Computational notebook: nanobody variants against a DUF4326 domain-containing protein

The target was a DUF4326 domain-containing protein from Actinomycetes; the sequence used may be one domain of it.

Target sequence: MATPRRVRLRRTKGWRKPDDAIVVTRPGPWGNSFDVRELGREPAIEAHRRWLLEERPDLVERARTELAGRDLCCWCPEDVPCHADTLLALANP

The site combined helical residues (E38, L39, P43, E46, A47, R50, W51, E54, E55) with loop residues (R26, S33, F34, D35). It therefore offered a greasy surface, including two aromatic side chains, bordered by many acidic groups and a few basic ones.

The binder was a nanobody of 113 residues, numbered sequentially along the chain.

Starting binder sequence: QVQLQESGGGLVQPGGSLRLSCAASGTSEYFFAVGWYRQAPGKERELVASIFPFGLRLYAESVEGRFTISRDNVKNTLYLQMNSLKPEDTAMYYCRDFIHKSWGQGTQVTVSS

Predicted starting complex, target first:
């Protein structure tokens, strides 16, 4: 019933990742290799989305098995777009 | 790994034109998201132009309207057409592959009368 969502990673004392959430930051297969600081937020997110669909359909299929129903952890503030939004959409069609 | 090689730099008069090329080689087949940086003496590298797989092209404000980025996926080559060149365009120009984080060796562009 609960819709999977983004969870913001924190460096504050006492904060812990929820047990069932998956970290989707770099390094790792779920990170966005297109740097937001270099390219701008929206181009980097769209480049990542197109790269997944066009060059890494294997990762799209993995997202549907490994990330489905899971909250996804990233560093981005909750009020800005993030590649985790792409992964949530791809994993939970 | 992607290896990048720039060419086409040189000395040109103000108002002139140059076309820079960047050839990719190694195990990659073609560019996915790529661009051009430049670095003038004593300054930091700055992104000049980028091209993305969905056809989006972005330019620094200082070169918009004068520079055009393009690519040839058959030749696996990235281009920068530079028109209406100014002395402030003088810099070493570098090709950048954004996914592999690769740089070329650079090609010098000098604009002086």
């Amino acid at each position: 019933m609960a819709t999977p969502r983004r969870v913001r990673l924190r460096r504050t004392k006492g904060w812990r990742k929820p047990d069932d959430a998956i970290v989707v930051t770099r390094p790792g297969p779920w990170g966005n290799s297109f740097d937001v600081r270099e390219l701008g937020r929206e181009p980097a997110i769209e480049a990542h989305r197109r790269w997944l669909l066009e060059e890494r359909p294997d990762l799209v299929e993995r997202a549907r098995t490994e990330l489905a129903g899971r909250d996804l952890c990233c560093w981005c503030p909750e009020d800005v777009p993030c590649h985790a939004d792409t992964l949530l959409a791809l994993a939970n069609p | 790994q992607v290896q990048l090689q720039e060419s086409g730099g040189g000395l040109v008069q103000p108002g002139g034109s140059l076309r820079l090329s960047c050839a990719a080689s190694g195990t990659s087949e073609y560019f996915f998201a790529v661009g051009w940086y430049r670095q003038a003496p004593g300054k930091e590298r700055e992104l000049v132009a980028s091209i993305f797989p969905f056809g989006l092209r972005l330019y620094a404000e200082s070169v918009e309207g004068r520079f055009t980025i393009s690519r040839d996926n058959v030749k696996n080559t990235l281009y920068l057409q530079m028109n209406s060149l100014k002395p402030e365009d003088t810099a070493m120009y570098y090709c950048r592959d954004f996914i592999h984080k690769s740089w070329g060796q650079g090609t010098q562009v000098t604009v002086s009368s």

In the starting model, binder F32 (CDR1) lay against target F34, W51 and E55, with A33 also on F34. From CDR2, F52 covered L39, P43 and A47, F54 covered E46, A47 and R50, and L58 touched P43. From CDR3, F98 met E38 and L39, I99 met F34 and W51, and R96 formed a salt bridge with E38. Y30 hydrogen-bonded to E55, and framework Y37 to E38. K101 hydrogen-bonded to the backbone of S33, although its positive charge sat near that of R26.

Structures and binding changes alike were computed by a model that scores predicted interfaces; nothing here was measured. Each variant was compared with the baseline, the best design so far.

1. The first variant carried I99W, in CDR3. It came out behind the baseline in the prediction. I99 had packed on target F34 and W51; with W99 the model reached no dependable placement, so no new contacts could be read. Tryptophan is also hydrophobic, so its much greater bulk was the likelier problem. The starting design remained the baseline.

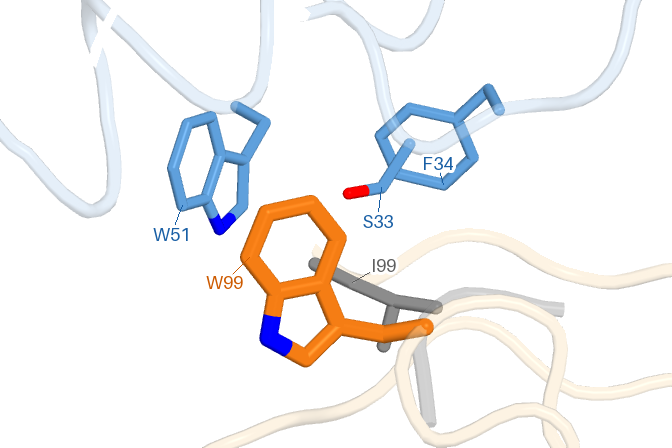
Close-up of I99W, with the old side chain in gray, the new one in orange, and target residues S33, F34 and W51 in blue. Only one of the repeated predictions is pictured each time, with dashes for its possible hydrogen bonds; some don't hold up in repeat predictions, and the text doesn't count them.

2. The next mutation was F54E, in CDR2. The variant was predicted to bind worse. F54 had rested on target E46, A47 and R50, and no reliable pose emerged for E54. Glutamate could in principle attract R50, but it gives up the aromatic surface and brings a negative charge near E46, which probably outweighed that. The baseline did not change.

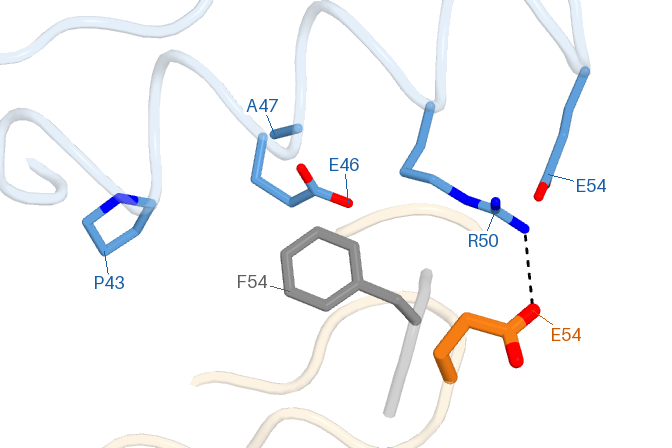
Close-up of F54E beside target residues P43, E46, A47, R50 and E54.

3. L58H changed a CDR2 residue whose one listed contact was target P43. In the prediction it came out far behind. The binding pose became uncertain with H58. Histidine is more polar than leucine, a plausible handicap against a proline, though one small contact hardly accounts for so large a drop. The baseline was kept.

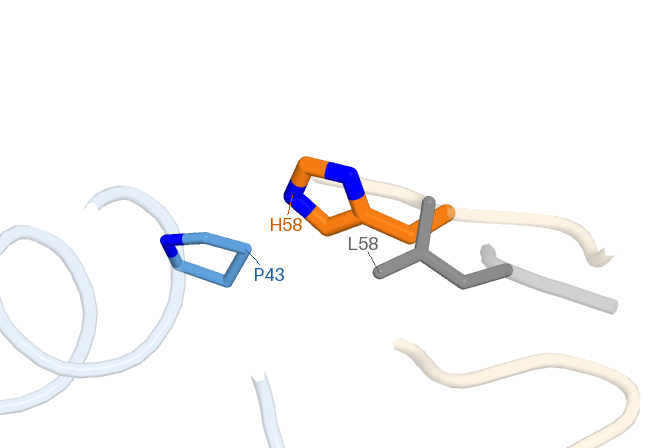
Close-up of L58H beside target residue P43.

4. F32N, in CDR1, was tested next and was predicted to bind much worse. F32 had packed against target F34, W51 and E55, two of them aromatic. The model could not place N32 with confidence. Asparagine is small and polar, so the likely cost was the loss of a large hydrophobic ring from a greasy area. The starting design stood.

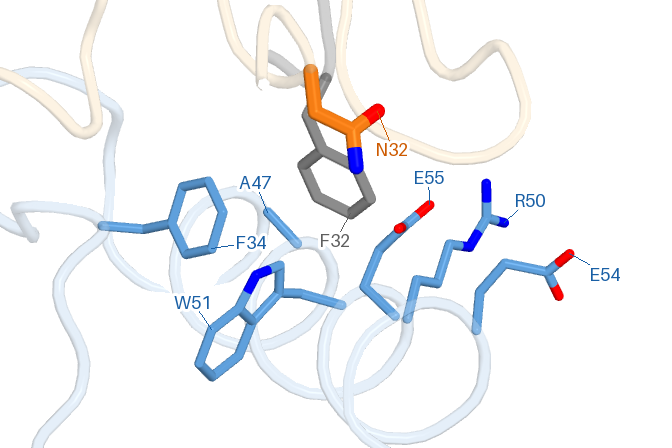
Close-up of F32N beside target residues F34, A47, R50, W51, E54 and E55.

5. F98I altered the CDR3 phenylalanine that lay on target E38 and L39. This variant came out behind in the prediction, and its pose was not trustworthy. Isoleucine keeps the hydrophobic character but is smaller and has no ring, so the shape or reach of phenylalanine may have mattered here. The mutation was dropped.

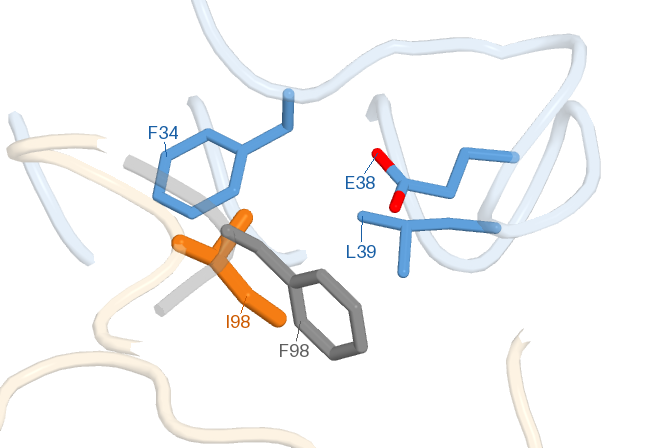
Close-up of F98I beside target residues F34, E38 and L39.

6. At the same position, F98W was tried. It was predicted to bind far worse than the baseline. The contacts of F98 with target E38 and L39 could not be traced in the variant, whose placement was unclear. Because tryptophan is both aromatic and hydrophobic, excess size is the simplest inference. The baseline stayed as it was.

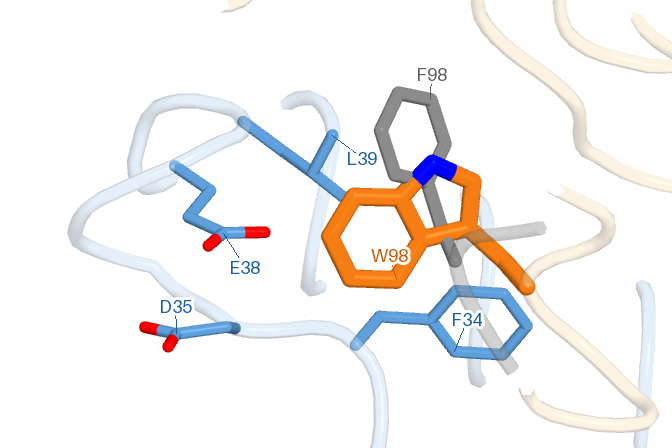
Close-up of F98W beside target residues F34, D35, E38 and L39.

7. F52W enlarged a CDR2 aromatic that had covered target L39, P43 and A47. The computed result was a large loss, with the variant far behind. No firm pose was found for W52. The chemical character was again similar, which points to a space already well filled by phenylalanine. The starting design was retained.

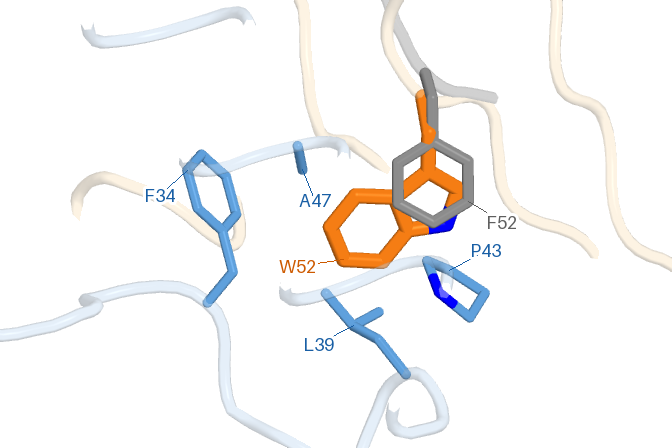
Close-up of F52W, with the variant laid onto the earlier design's pose, beside target residues F34, L39, P43 and A47.

8. Y30R, in CDR1, came out ahead in the prediction. Y30 had made a hydrogen bond to target E55; R30 made a salt bridge with the same residue. Pairing a positive side chain with an acidic one plausibly suited this edge of the site. F98 also gained contact with F34, so the improvement may not have been purely local. Y30R was carried forward, and the starting design plus Y30R became the baseline.

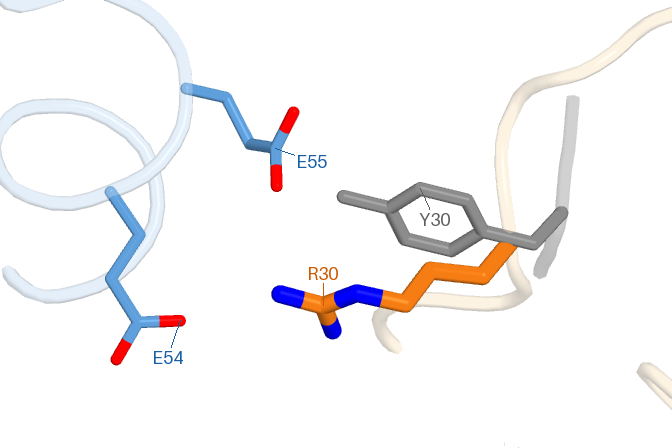
Close-up of Y30R beside target residues E54 and E55.

9. F98W was then repeated in the Y30R background. It was again predicted to bind far worse. F98 now touched target F34 as well as E38 and L39, but W98 still gave no pose worth reading. The same inference held: the larger ring system was probably too bulky, and the new background did not relieve it. The baseline was unchanged.

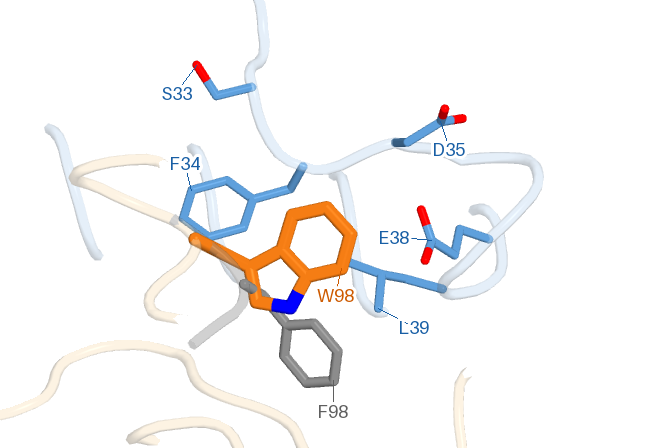
Close-up of F98W in the Y30R background, beside target residues S33, F34, D35, E38 and L39.

10. L58F replaced leucine with a larger, aromatic residue. The variant fell far behind in the prediction. L58 had packed on target P43, while F58 had no well-defined placement. Since phenylalanine is hydrophobic too, polarity cannot be the explanation this time; added size may be. The Y30R design remained the baseline.

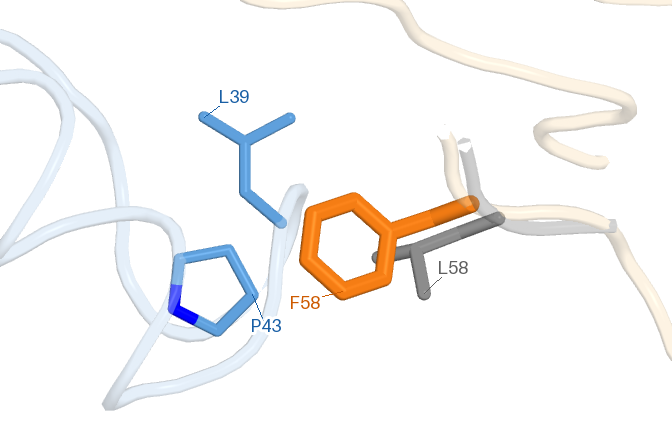
Close-up of L58F beside target residues L39 and P43.

11. F98R put a positive charge where F98 had packed on target F34, E38 and L39. It was predicted to bind much worse, and the model settled on no clear pose. Arginine might have been attracted to E38, but any such benefit evidently did not make up for losing the hydrophobic ring beside F34 and L39. The mutation was not kept.

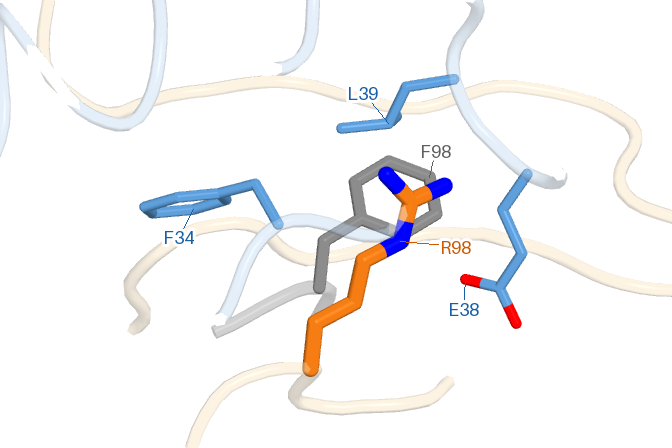
Close-up of F98R beside target residues F34, E38 and L39.

12. P53S, in CDR2, was predicted to bind better than the baseline. P53 had made only marginal contact with target R50 and E54, and S53 only grazed E54. Elsewhere, L47 gained contact with E38, F52 with F34 and L58 with L39, while F52 and L56 lost P43 and R96 lost its salt bridge with E38. A small polar residue may suit this charged edge, but the mixed contacts do not really explain the gain. The baseline now carried Y30R + P53S.

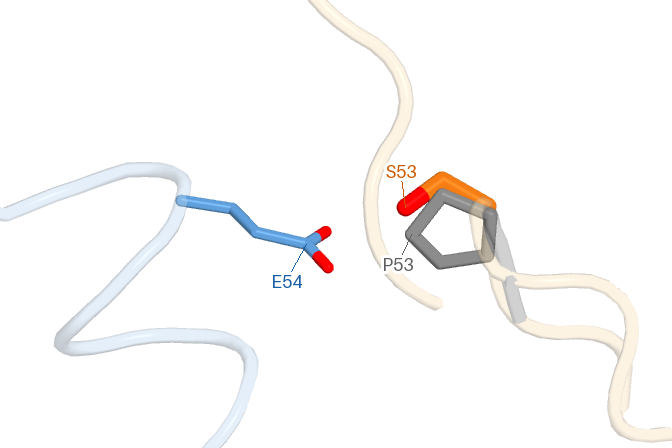
Close-up of P53S, with the old binder laid onto the new pose, beside target residue E54.

13. F32L tested a smaller hydrophobic residue in CDR1. It came out far behind in the prediction. F32 had reached target F34, R50, W51 and E55; L32 kept only E55. Hydrophobicity alone was apparently not enough, and the loss of the broad aromatic ring is the likely reason. F98 gained E38 and L39, but L47 lost E38 and L58 lost L39. The baseline stood.

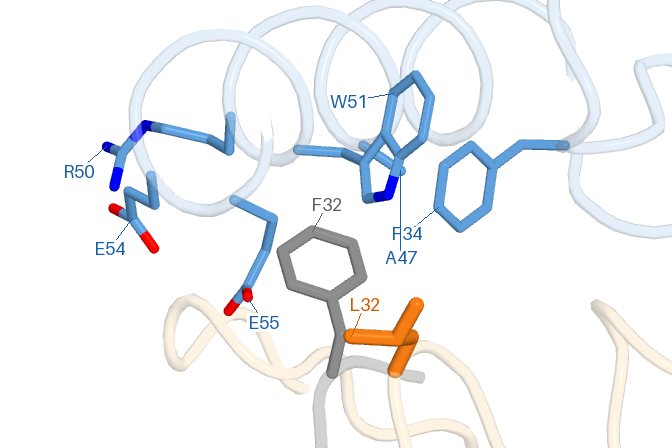
Close-up of F32L beside target residues F34, A47, R50, W51, E54 and E55.

14. F54D placed a short acidic side chain in CDR2, and the variant was predicted to bind far worse. F54 had packed on target A47 and R50, whereas D54 had no dependable position. As with glutamate earlier, possible attraction to R50 did not appear to compensate for the missing hydrophobic surface. Y30R + P53S remained the baseline.

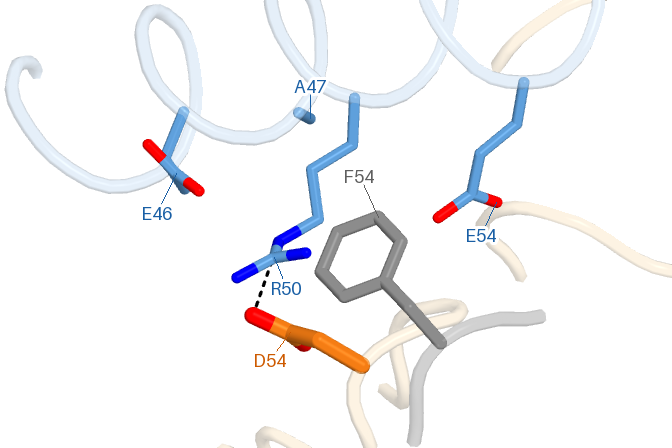
Close-up of F54D beside target residues E46, A47, R50 and E54.

15. L56S, also in CDR2, came out level with the baseline in the prediction. L56 had only brushed target P43, and S56 made no steady contact, which fits a position that contributes little. Around it, S53 gained a hydrogen bond to E54, R96 regained its salt bridge with E38 and F98 gained E38, while L47 lost E38, F52 lost F34 and L58 lost L39. The mutation was not carried forward.

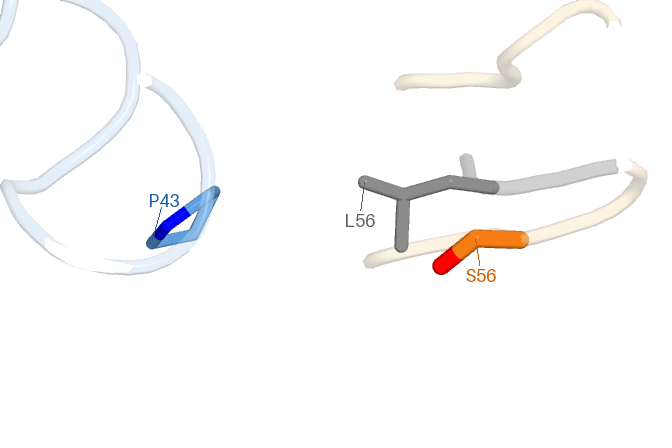
Close-up of L56S beside target residue P43.

16. I99L made a modest change in CDR3 and was predicted to bind better. L99 packed on target F34 and W51, just as I99 had. The two residues are alike in size and polarity, so the different branching may have allowed a better fit. F32 gained A47, R96 regained E38 and F98 gained E38, but R30 lost its salt bridge with E55, L47 lost E38 and F52 lost F34. The contacts leave the cause open. I99L joined Y30R + P53S.

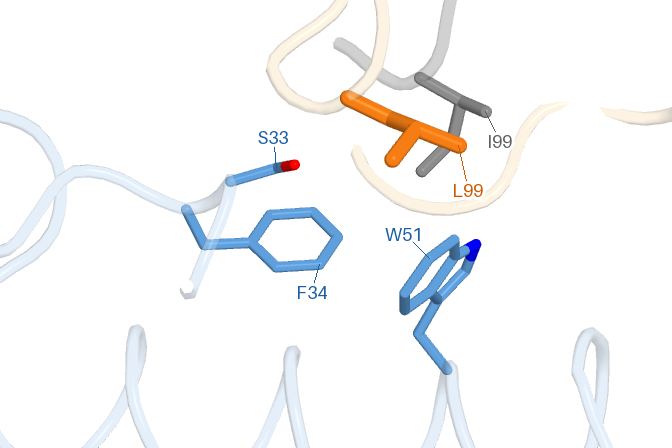
Close-up of I99L beside target residues S33, F34 and W51.

The overall best was therefore Y30R + P53S + I99L, predicted to bind far better than the starting design, with a confidently modelled interface.

Final binder sequence: QVQLQESGGGLVQPGGSLRLSCAASGTSERFFAVGWYRQAPGKERELVASIFSFGLRLYAESVEGRFTISRDNVKNTLYLQMNSLKPEDTAMYYCRDFLHKSWGQGTQVTVSS

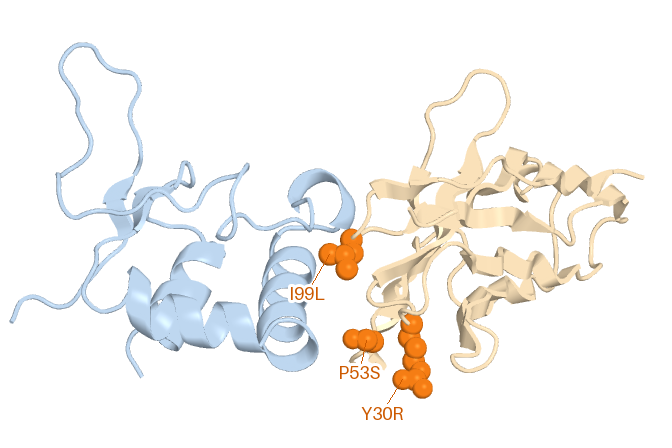
The whole final complex, with the target in pale blue, the binder in pale orange, and the side chains that differ from the start as orange spheres.

What this target wants from a binder, as far as the predictions go, is a close-fitting hydrophobic face with polar or charged groups at its edges. Positions 32, 52, 54 and 98 favored phenylalanine over every replacement tried. F32 served target F34 and W51, where both asparagine and leucine fell short. F54 covered A47 and R50, and acidic substitutes did poorly. At 98, isoleucine, tryptophan and arginine all lost ground; at 52, only tryptophan was tested, and it failed there too.

Position 58 favored leucine beside P43 over histidine or phenylalanine. Position 99 favored a medium-sized aliphatic residue against F34 and W51, with leucine ahead of isoleucine and tryptophan behind.

At the edges, arginine at 30 was favored near E55, though its salt bridge was absent from the final model. Serine at 53 was also favored, and finished with a hydrogen bond to E54. Position 56 seemed tolerant. R96, Y37 and K101 made polar contacts in the final model, but were never varied, so their importance remains untested. The predictions advise against adding bulk to the packed core, or trading its aromatic rings for polar or charged groups.